# Mutating a minibinder against transmembrane protein 256 homolog

We start with a 94-residue helical minibinder that rests mainly by its first helix against its target, transmembrane protein 256 homolog.

Starting design: SKKEEKKLALAFLKANKEFQLQILKMFGGDDDEVKYLEKVYKKIEKKVKKNPKGLFAAFFLITIADGALAAGKPGAADAAIDALFKKIDKKEKQ

Target: MAAVASVGQSVFYKIAGVSGFFAVIAGAYGSHAPSLNKPEAVKYKEVMQTGNLYHLVHTIVLLAVPFANKPKLVGGIFVTGMTLFSGSCYVVALAQNRKLGRLAPVGGTLLMAGWLAFLL

Structure prediction before any mutation:
């Protein structure tokens, strides 16, 4: 019970709050942005939506991070992975330039590693 | 156990490959780029079968392979991947 009560003070709880706020804004922007609703931008809108999905899902996971055996390791991996993966998706989609997504593979691998780090 | 470490490393590599191919296709990768990335993963798989501790270091170089594909230079990462695993293999013999 004491560990549960202290979760609200975790830096990862606060990071999740800020991240989730911006994930909602990004989702709304991606749905309504004129540059992403053109026929030639269909692929980039899909990238935006995928980046937003992973951003929101892993923001939610940060709420569970304080319960991990190694919360700084797990949280650090997820924050870094989210930034690189979803950040790359957003940049690629908004600039409509696939070359700006070169760090997405690193981000995606970090997200996979973050889930496994819960086992440590 | 070393057998279990190898199984886990190969399972992670297979899942990561499928995810990275999905990412490549999402970003507009063509069939040649997919074929090249599959060749890179086959090389990594062979090295991981011999030395599973090199798995995470190899993923750093997958980013370089994607960069090489975007620049139209698909073979540019091969030498770096080989050099990395050569260093890992040498370290393991100590």
């Amino acid at each position: 019970m004491a560990a549960v009560a202290s979760v609200g003070q975790s830096v990862f709880y606060k990071i999740a709050g800020v991240s989730g706020f911006f994930a909602v804004i990004a989702g709304a922007y991606g749905s309504h942005a004129p540059s992403l609703n053109k026929p030639e931008a269909v692929k980039y809108k899909e990238v935006m939506q995928t980046g937003n999905l992973y951003h929101l899902v892993h923001t939610i996971v940060l709420l569970a991070v304080p319960f991990a055996n190694k919360p700084k390791l797990v949280g650090g991996i997820f924050v870094t992975g989210m930034t690189l993966f979803s950040g790359s998706c957003y940049v690629v989609a908004l600039a409509q330039n696939r070359k700006l997504g070169r760090l997405a593979p690193v981000g995606g691998t970090l997200l996979m590693a973050g889930w496994l780090a819960f086992l440590l | 156990s070393k057998k279990e470490e190898k199984k886990l490393a190969l399972a992670f590599l297979k899942a990561n490959k499928e995810f990275q191919l999905q990412i490549l296709k999402m970003f507009g990768g063509d069939d040649d780029e997919v074929k090249y990335l599959e060749k890179v993963y086959k090389k990594i798989e062979k090295k991981v079968k011999k030395n599973p501790k090199g798995l995470f270091a190899a993923f750093f170089l997958i980013t370089i392979a994607d960069g090489a594909l975007a620049a139209g230079k698909p073979g540019a990462a091969d030498a770096a991947i080989d050099a990395l695993f050569k260093k890992i293999d040498k370290k393991e013999k100590q």

Binder helix 1 lays F12, F19, I23, M26 and F27 along a largely hydrophobic surface, while its N16 and Q20 hydrogen-bond to target T109. Helix 2 offers E33 for a salt bridge with target R98, and helix 3 touches target P105 and T109.

However plausible, all structures and binding effects here are computed rather than measured. Each design mutates the best binder so far, the parent, and is compared with it. Residues belong to the binder unless marked as the target's.

## F12V

Problem: Which word fits the predicted binding of F12V, stronger or weaker?

Solution: Weaker. In helix 1, F12 lies against target T109, M112 and L116, whereas valine only grazes target M112, and N16 loses its hydrogen bond. Valine is probably too short for this patch.

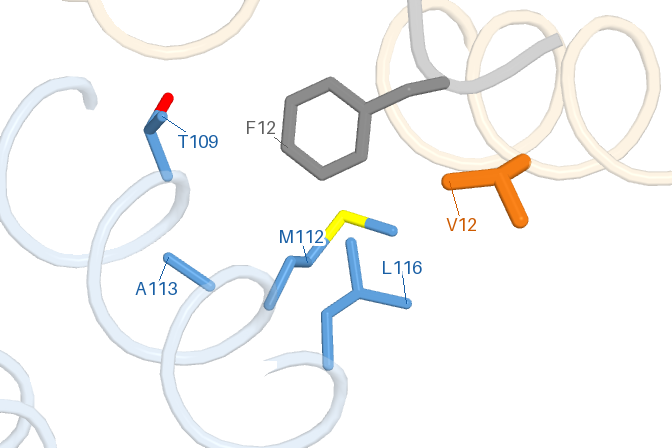
F12V beside target T109, M112 and L116, with the old side chain gray, the new one orange and target residues blue. These views use one predicted model apiece and draw its polar contacts as dashes; only those that persist from model to model count as bonds in the text.

## F19L and I23F

Problem: Our budget covers only designs predicted to bind better. Does F19L with I23F qualify?

Solution: No, predicted binding goes down. Both original helix 1 residues meet target F85, and F19 also reaches target Y54, G108 and M112. The mutant cannot be placed reliably, so its contacts offer no explanation.

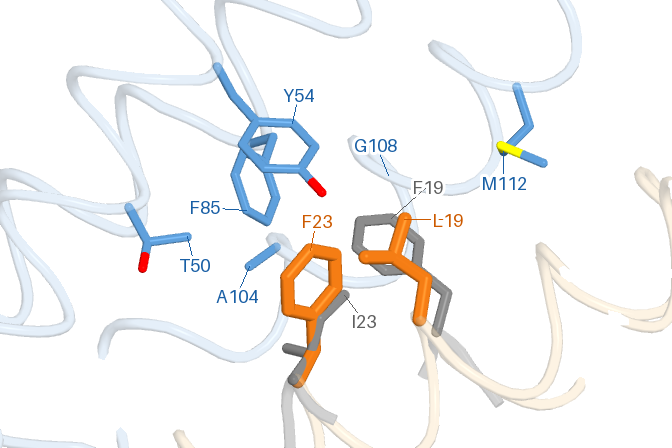
F19L and I23F with target Y54, F85 and M112.

## F19S, G29D and D66W

Problem: If we swap in F19S, G29D and D66W, does the binder hold on any differently?

Solution: Yes, its modelled hold loosens. Serine gives up nearly all of F19's packing, a plausible cause. Loop position 29 still just brushes target R98, while W66 in helix 3 keeps target P105 and adds target V106.

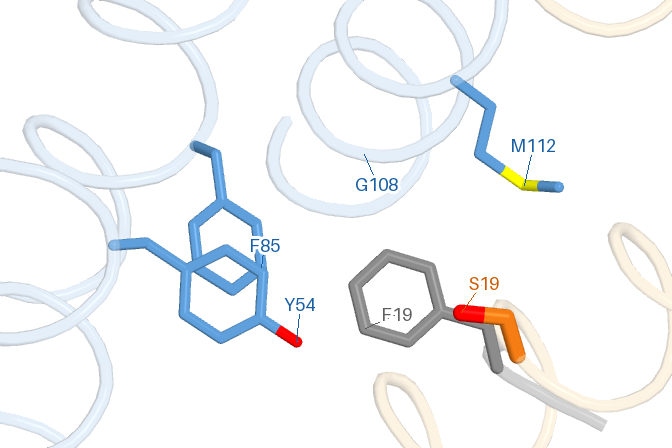
F19S with target Y54, F85, G108 and M112.

## N16F

Problem: Is binding lost, kept or gained with N16F?

Solution: It is predicted to decline. N16 hydrogen-bonds to target T109 and leans on target M112. Phenylalanine cannot make that bond, which may matter, but there is no dependable mutant pose to check.

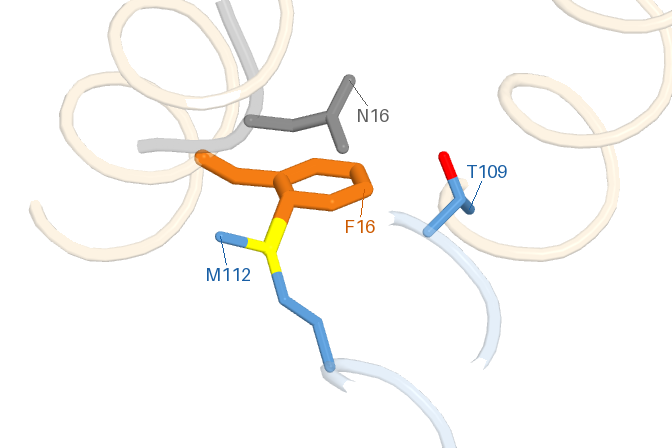
N16F with target T109 and M112.

## F19W

Problem: Say we build in F19W. Gain, loss or no real change?

Solution: A predicted loss. Tryptophan keeps the same partners, target Y54, F85, G108 and M112, but F12 leaves target M112 and N16 loses its hydrogen bond. The larger ring may displace its neighbours, outweighing new packing by L55, F56 and F59.

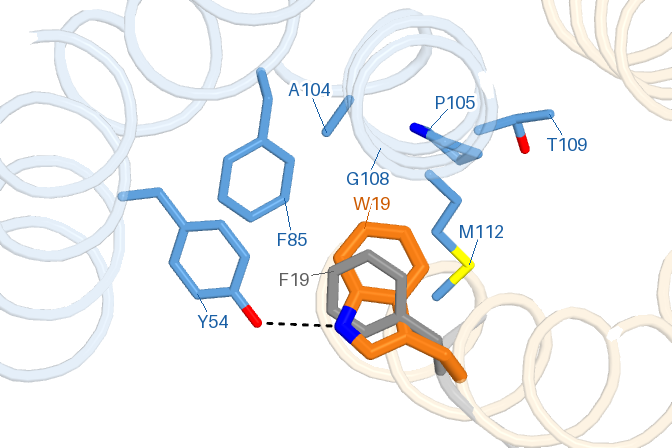
F19W with target Y54, F85, T109 and M112.

## T63D and D66M

Problem: Should we expect T63D with D66M to leave binding intact or change it?

Solution: Expect a change for the better, making this the new parent. In helix 3, T63 hardly reaches the target, while D63 settles against target V106. M66 retains the contact with target P105, whose nonpolar ring plausibly prefers methionine to aspartate. Either mutation could be responsible.

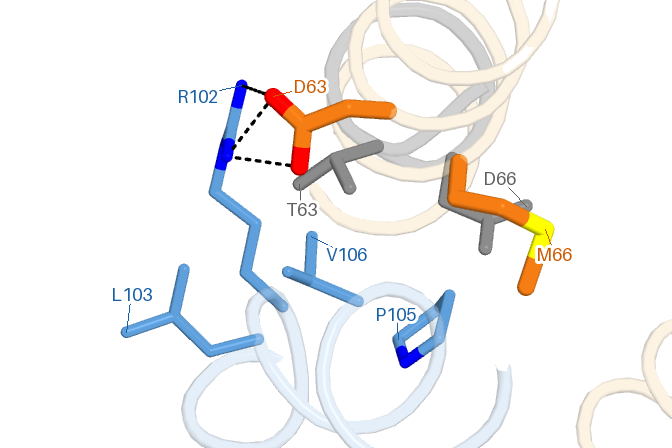
T63D and D66M with target P105 and V106.

## M26E, E33Y and M66L

Problem: Stronger or weaker: which describes binding with M26E, E33Y and M66L?

Solution: Much weaker, by prediction. In the parent, M26 covers target V47 and T50, E33 pairs with target R98, and M66 meets target P105. No trustworthy mutant pose emerges, but charging a packing position and removing a salt bridge could both hurt.

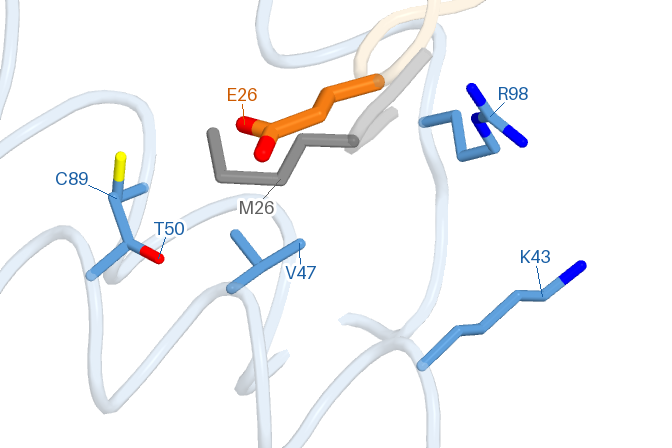
M26E with target K43, V47 and T50.

## F12Y and F59Y

Problem: We can afford only improvements. Does F12Y with F59Y make the cut?

Solution: No, computed binding falls steeply. Y12 leaves target T109 and hydrogen-bonds to the backbone of target M112, while Y59 in helix 3 extends its packing beyond target T109. The binder shifts, breaking the hydrogen bonds of N16 and F27. Accommodating the hydroxyls may cost more than the new contacts return.

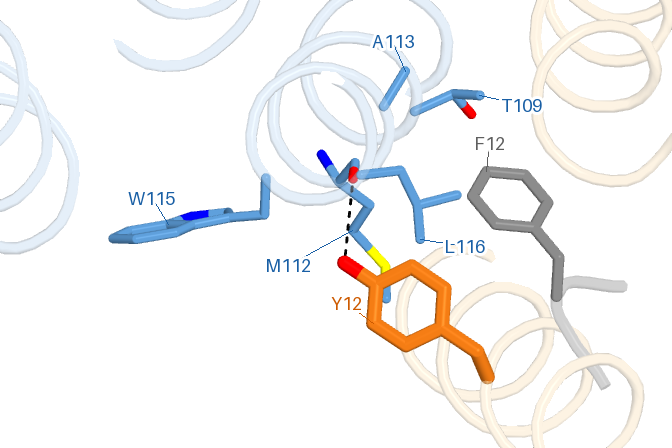
F12Y with target T109, M112 and L116.

## A70L

Problem: With A70L swapped in, does the grip on the target change?

Solution: Yes, the predicted grip is far better, and this becomes the parent. In helix 3, A70 merely skims target K99. Leucine packs against target R98 and P105, and its backbone hydrogen-bonds to that arginine, although F27's no longer does. F60 also gains target T109 and L110, suggesting that the whole helix seats better.

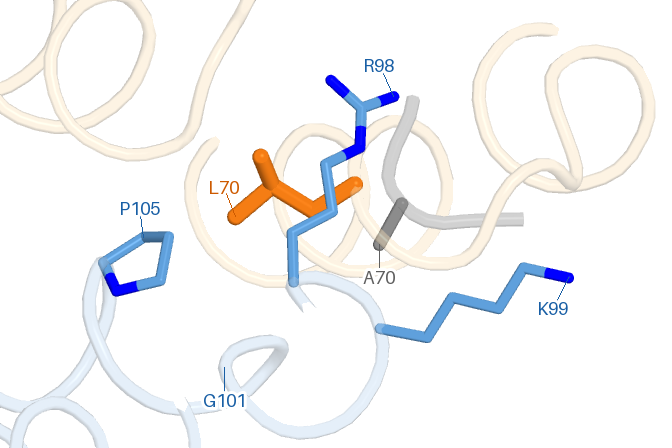
A70L with target R98, K99 and P105.

## N16H and F19R

Problem: Is binding lost, kept or gained with N16H and F19R?

Solution: Predicted binding is roughly preserved, and the parent stays. H16 keeps the hydrogen bond to target T109, though Q20 loses its own. R19 gives up much of the ring's packing but hydrogen-bonds to target Y54, which may compensate.

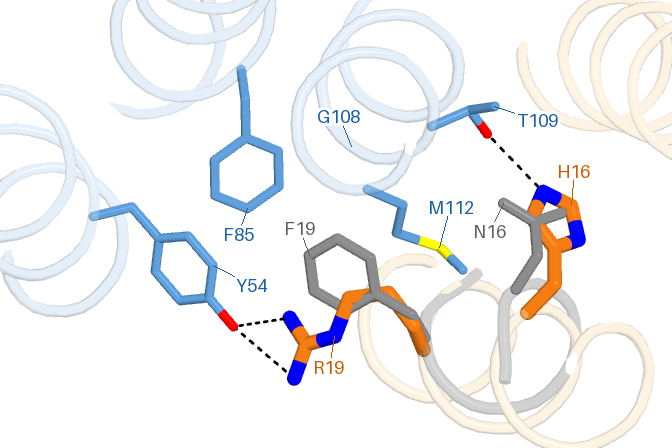
N16H and F19R with target Y54, F85, T109 and M112.

## N16H and L70A

Problem: Suppose we introduce N16H and L70A. Gain, loss or little change?

Solution: A computed loss. H16 keeps asparagine's contacts, while A70 rests on target R102 in place of target R98 and P105. Given the earlier A70L result, removing leucine is the likelier cause, though F12 and F19 also leave target M112.

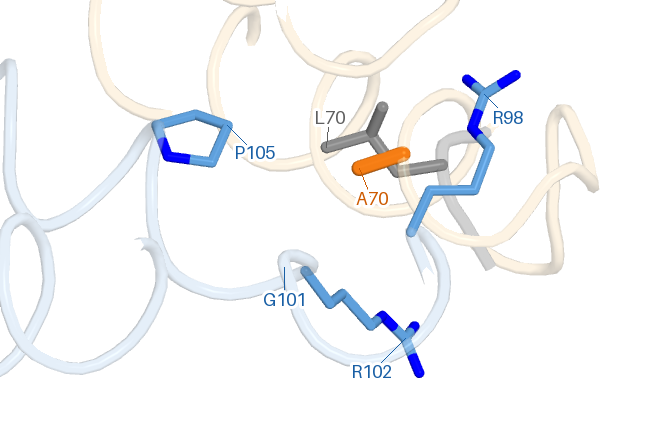
L70A with target R98, R102 and P105.

## A15I and D63T

Problem: Should A15I with D63T leave binding as it is, or alter it?

Solution: Expect it to become far worse. I15 in helix 1 packs closer to target M112 than alanine does. However, T63 keeps only target V106, losing D63's contact with target P105 and hydrogen bond to target T109. F60 and L70 also lose packing, so aspartate may help position helix 3.

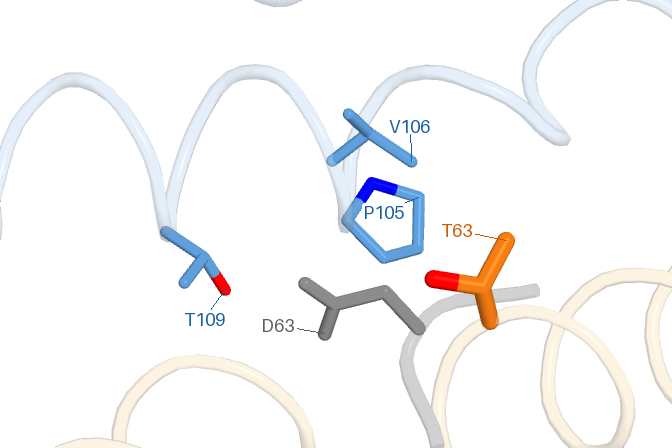
D63T with target P105, V106 and T109.

## L24F, A71D and A79K

Problem: Pick the word for binding with L24F, A71D and A79K: stronger or weaker?

Solution: Stronger in the prediction, so all three pass into the new parent. In helix 3, A71 scarcely meets the target, whereas D71 forms a salt bridge with target R102. That is the likeliest contribution, but positions 24 and 79, which make no lasting target contact, could act indirectly.

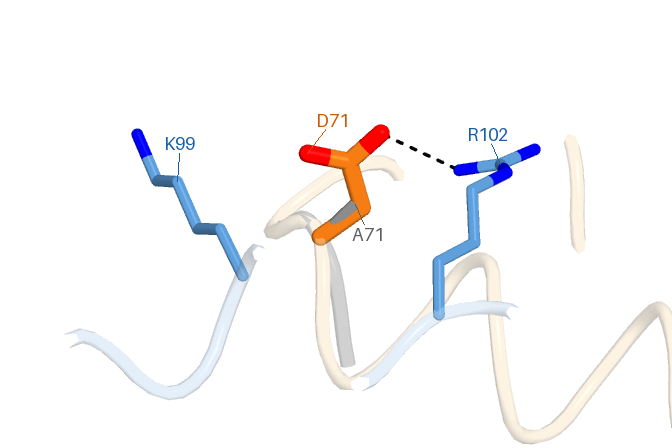
A71D with target K99 and R102.

## I23V, G67S and K87V

Problem: Only better binders get funding. Do I23V, G67S and K87V together qualify?

Solution: No, predicted binding drops sharply. V23 still meets target F85, and position 87 in helix 4 stays off the interface. Where G67 makes only glancing contact, serine hydrogen-bonds to the backbone of target R102, but L70 loses its bond to target R98. Serine may crowd helix 3, though the mutations are not separated.

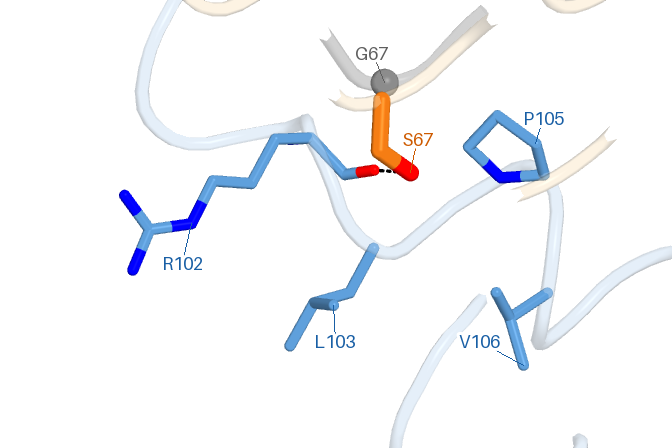
G67S with target R102 and P105.

## Q20N, G29E and A68D

Problem: Does the binder hold on differently with Q20N, G29E and A68D?

Solution: Yes, its modelled hold is far poorer. N20 still touches target P105 but, probably because it is shorter, loses Q20's hydrogen bonds to that residue's backbone and to target T109. E29 and D68 find no firm partner, and G28 loses its backbone bond to target R98.

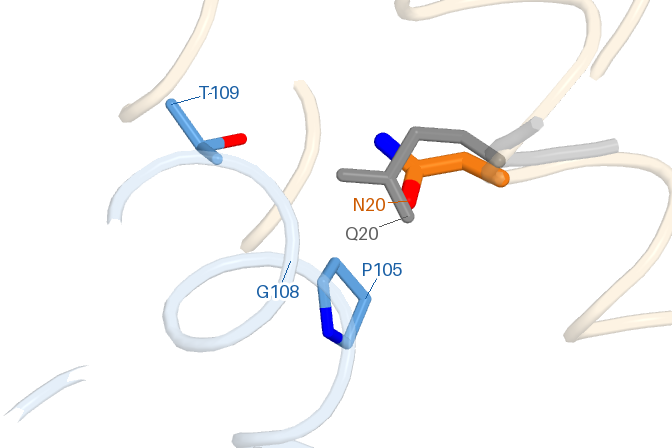
Q20N with target P105, G108 and T109.

## N16H and G67S

Problem: Is binding lost, kept or gained with N16H and G67S?

Solution: Computed binding declines. H16 retains the bond to target T109 and S67 again adds one to the backbone of target R102, while M26 loses its contact with target E46. These contacts do not clearly explain the decline.

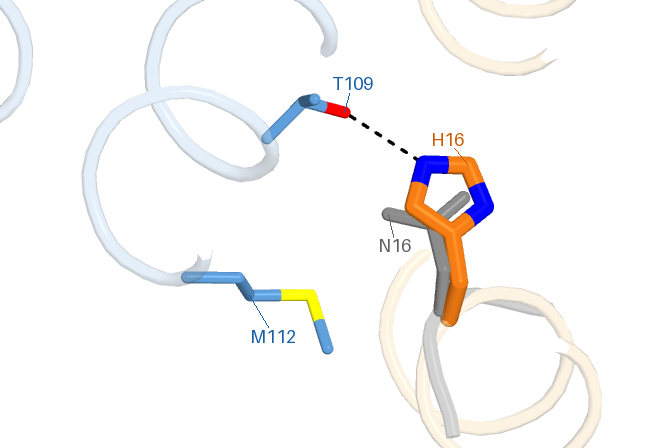
N16H with target T109 and M112.

## I23F, L70E and D71Y

Problem: Say we engineer in I23F, L70E and D71Y. Gain, loss or no real change?

Solution: A large predicted loss. F23 keeps target F85 and adds target T50 and Y54. But E70 trades the backbone bond to target R98 for contact with target R102, and Y71 abandons the salt bridge. The helix 3 losses probably outweigh the extra packing.

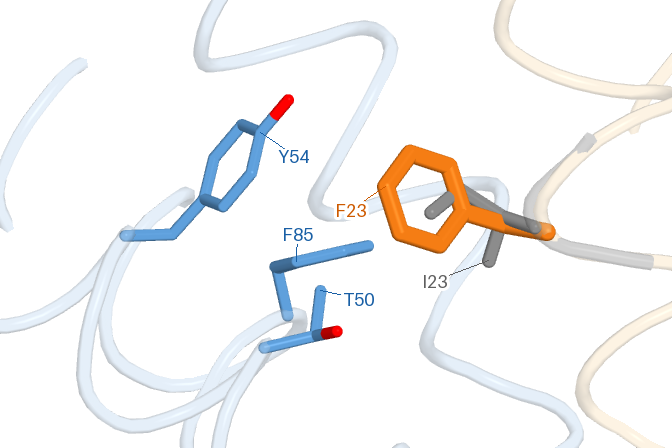
I23F with target T50, Y54 and F85.

## What this target wants

The best design carries L24F, T63D, D66M, A70L, A71D and A79K. It is predicted to bind far better than the start, with a confidently modelled interface.

Final design: SKKEEKKLALAFLKANKEFQLQIFKMFGGDDDEVKYLEKVYKKIEKKVKKNPKGLFAAFFLIDIAMGALLDGKPGAADKAIDALFKKIDKKEKQ

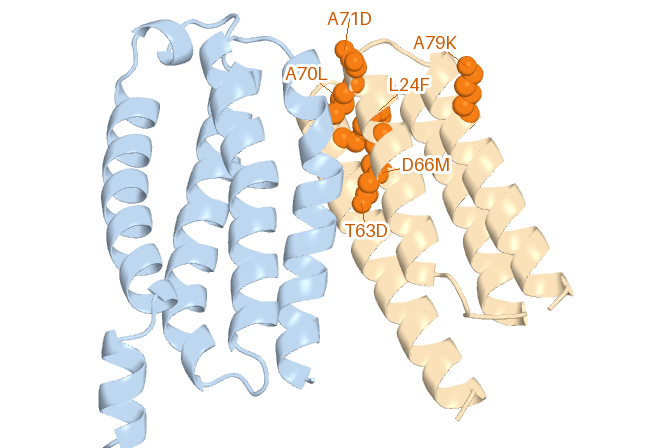
The final complex, with the target pale blue, the binder pale orange and side chains that differ from the start as orange spheres.

The predictions favor a hydrophobic stripe on helix 1: phenylalanines at 12, 19 and 27, with I23 and M26, covering the surface from target V47 through F85 to L116. Within it, they favor polar N16 and Q20 bonded to target T109. Histidine at 16 together with arginine at 19 is tolerated, without gain.

On helix 3, leucine at 70 has the clearest support, since it helps on its own. The predictions also favor D63 with M66 beside target P105 and V106, with F60 packing nearby, and acidic E33 and D71 facing target R98 and R102, although that evidence comes from combined mutations.

They disfavor valine at 12, phenylalanine at 16 and tryptophan at 19. Combinations that shorten Q20, replace G67 with serine, put tyrosines at 12 and 59, or place glutamate at 26 or 70 also fare poorly. A new contact is best judged alongside what it displaces elsewhere.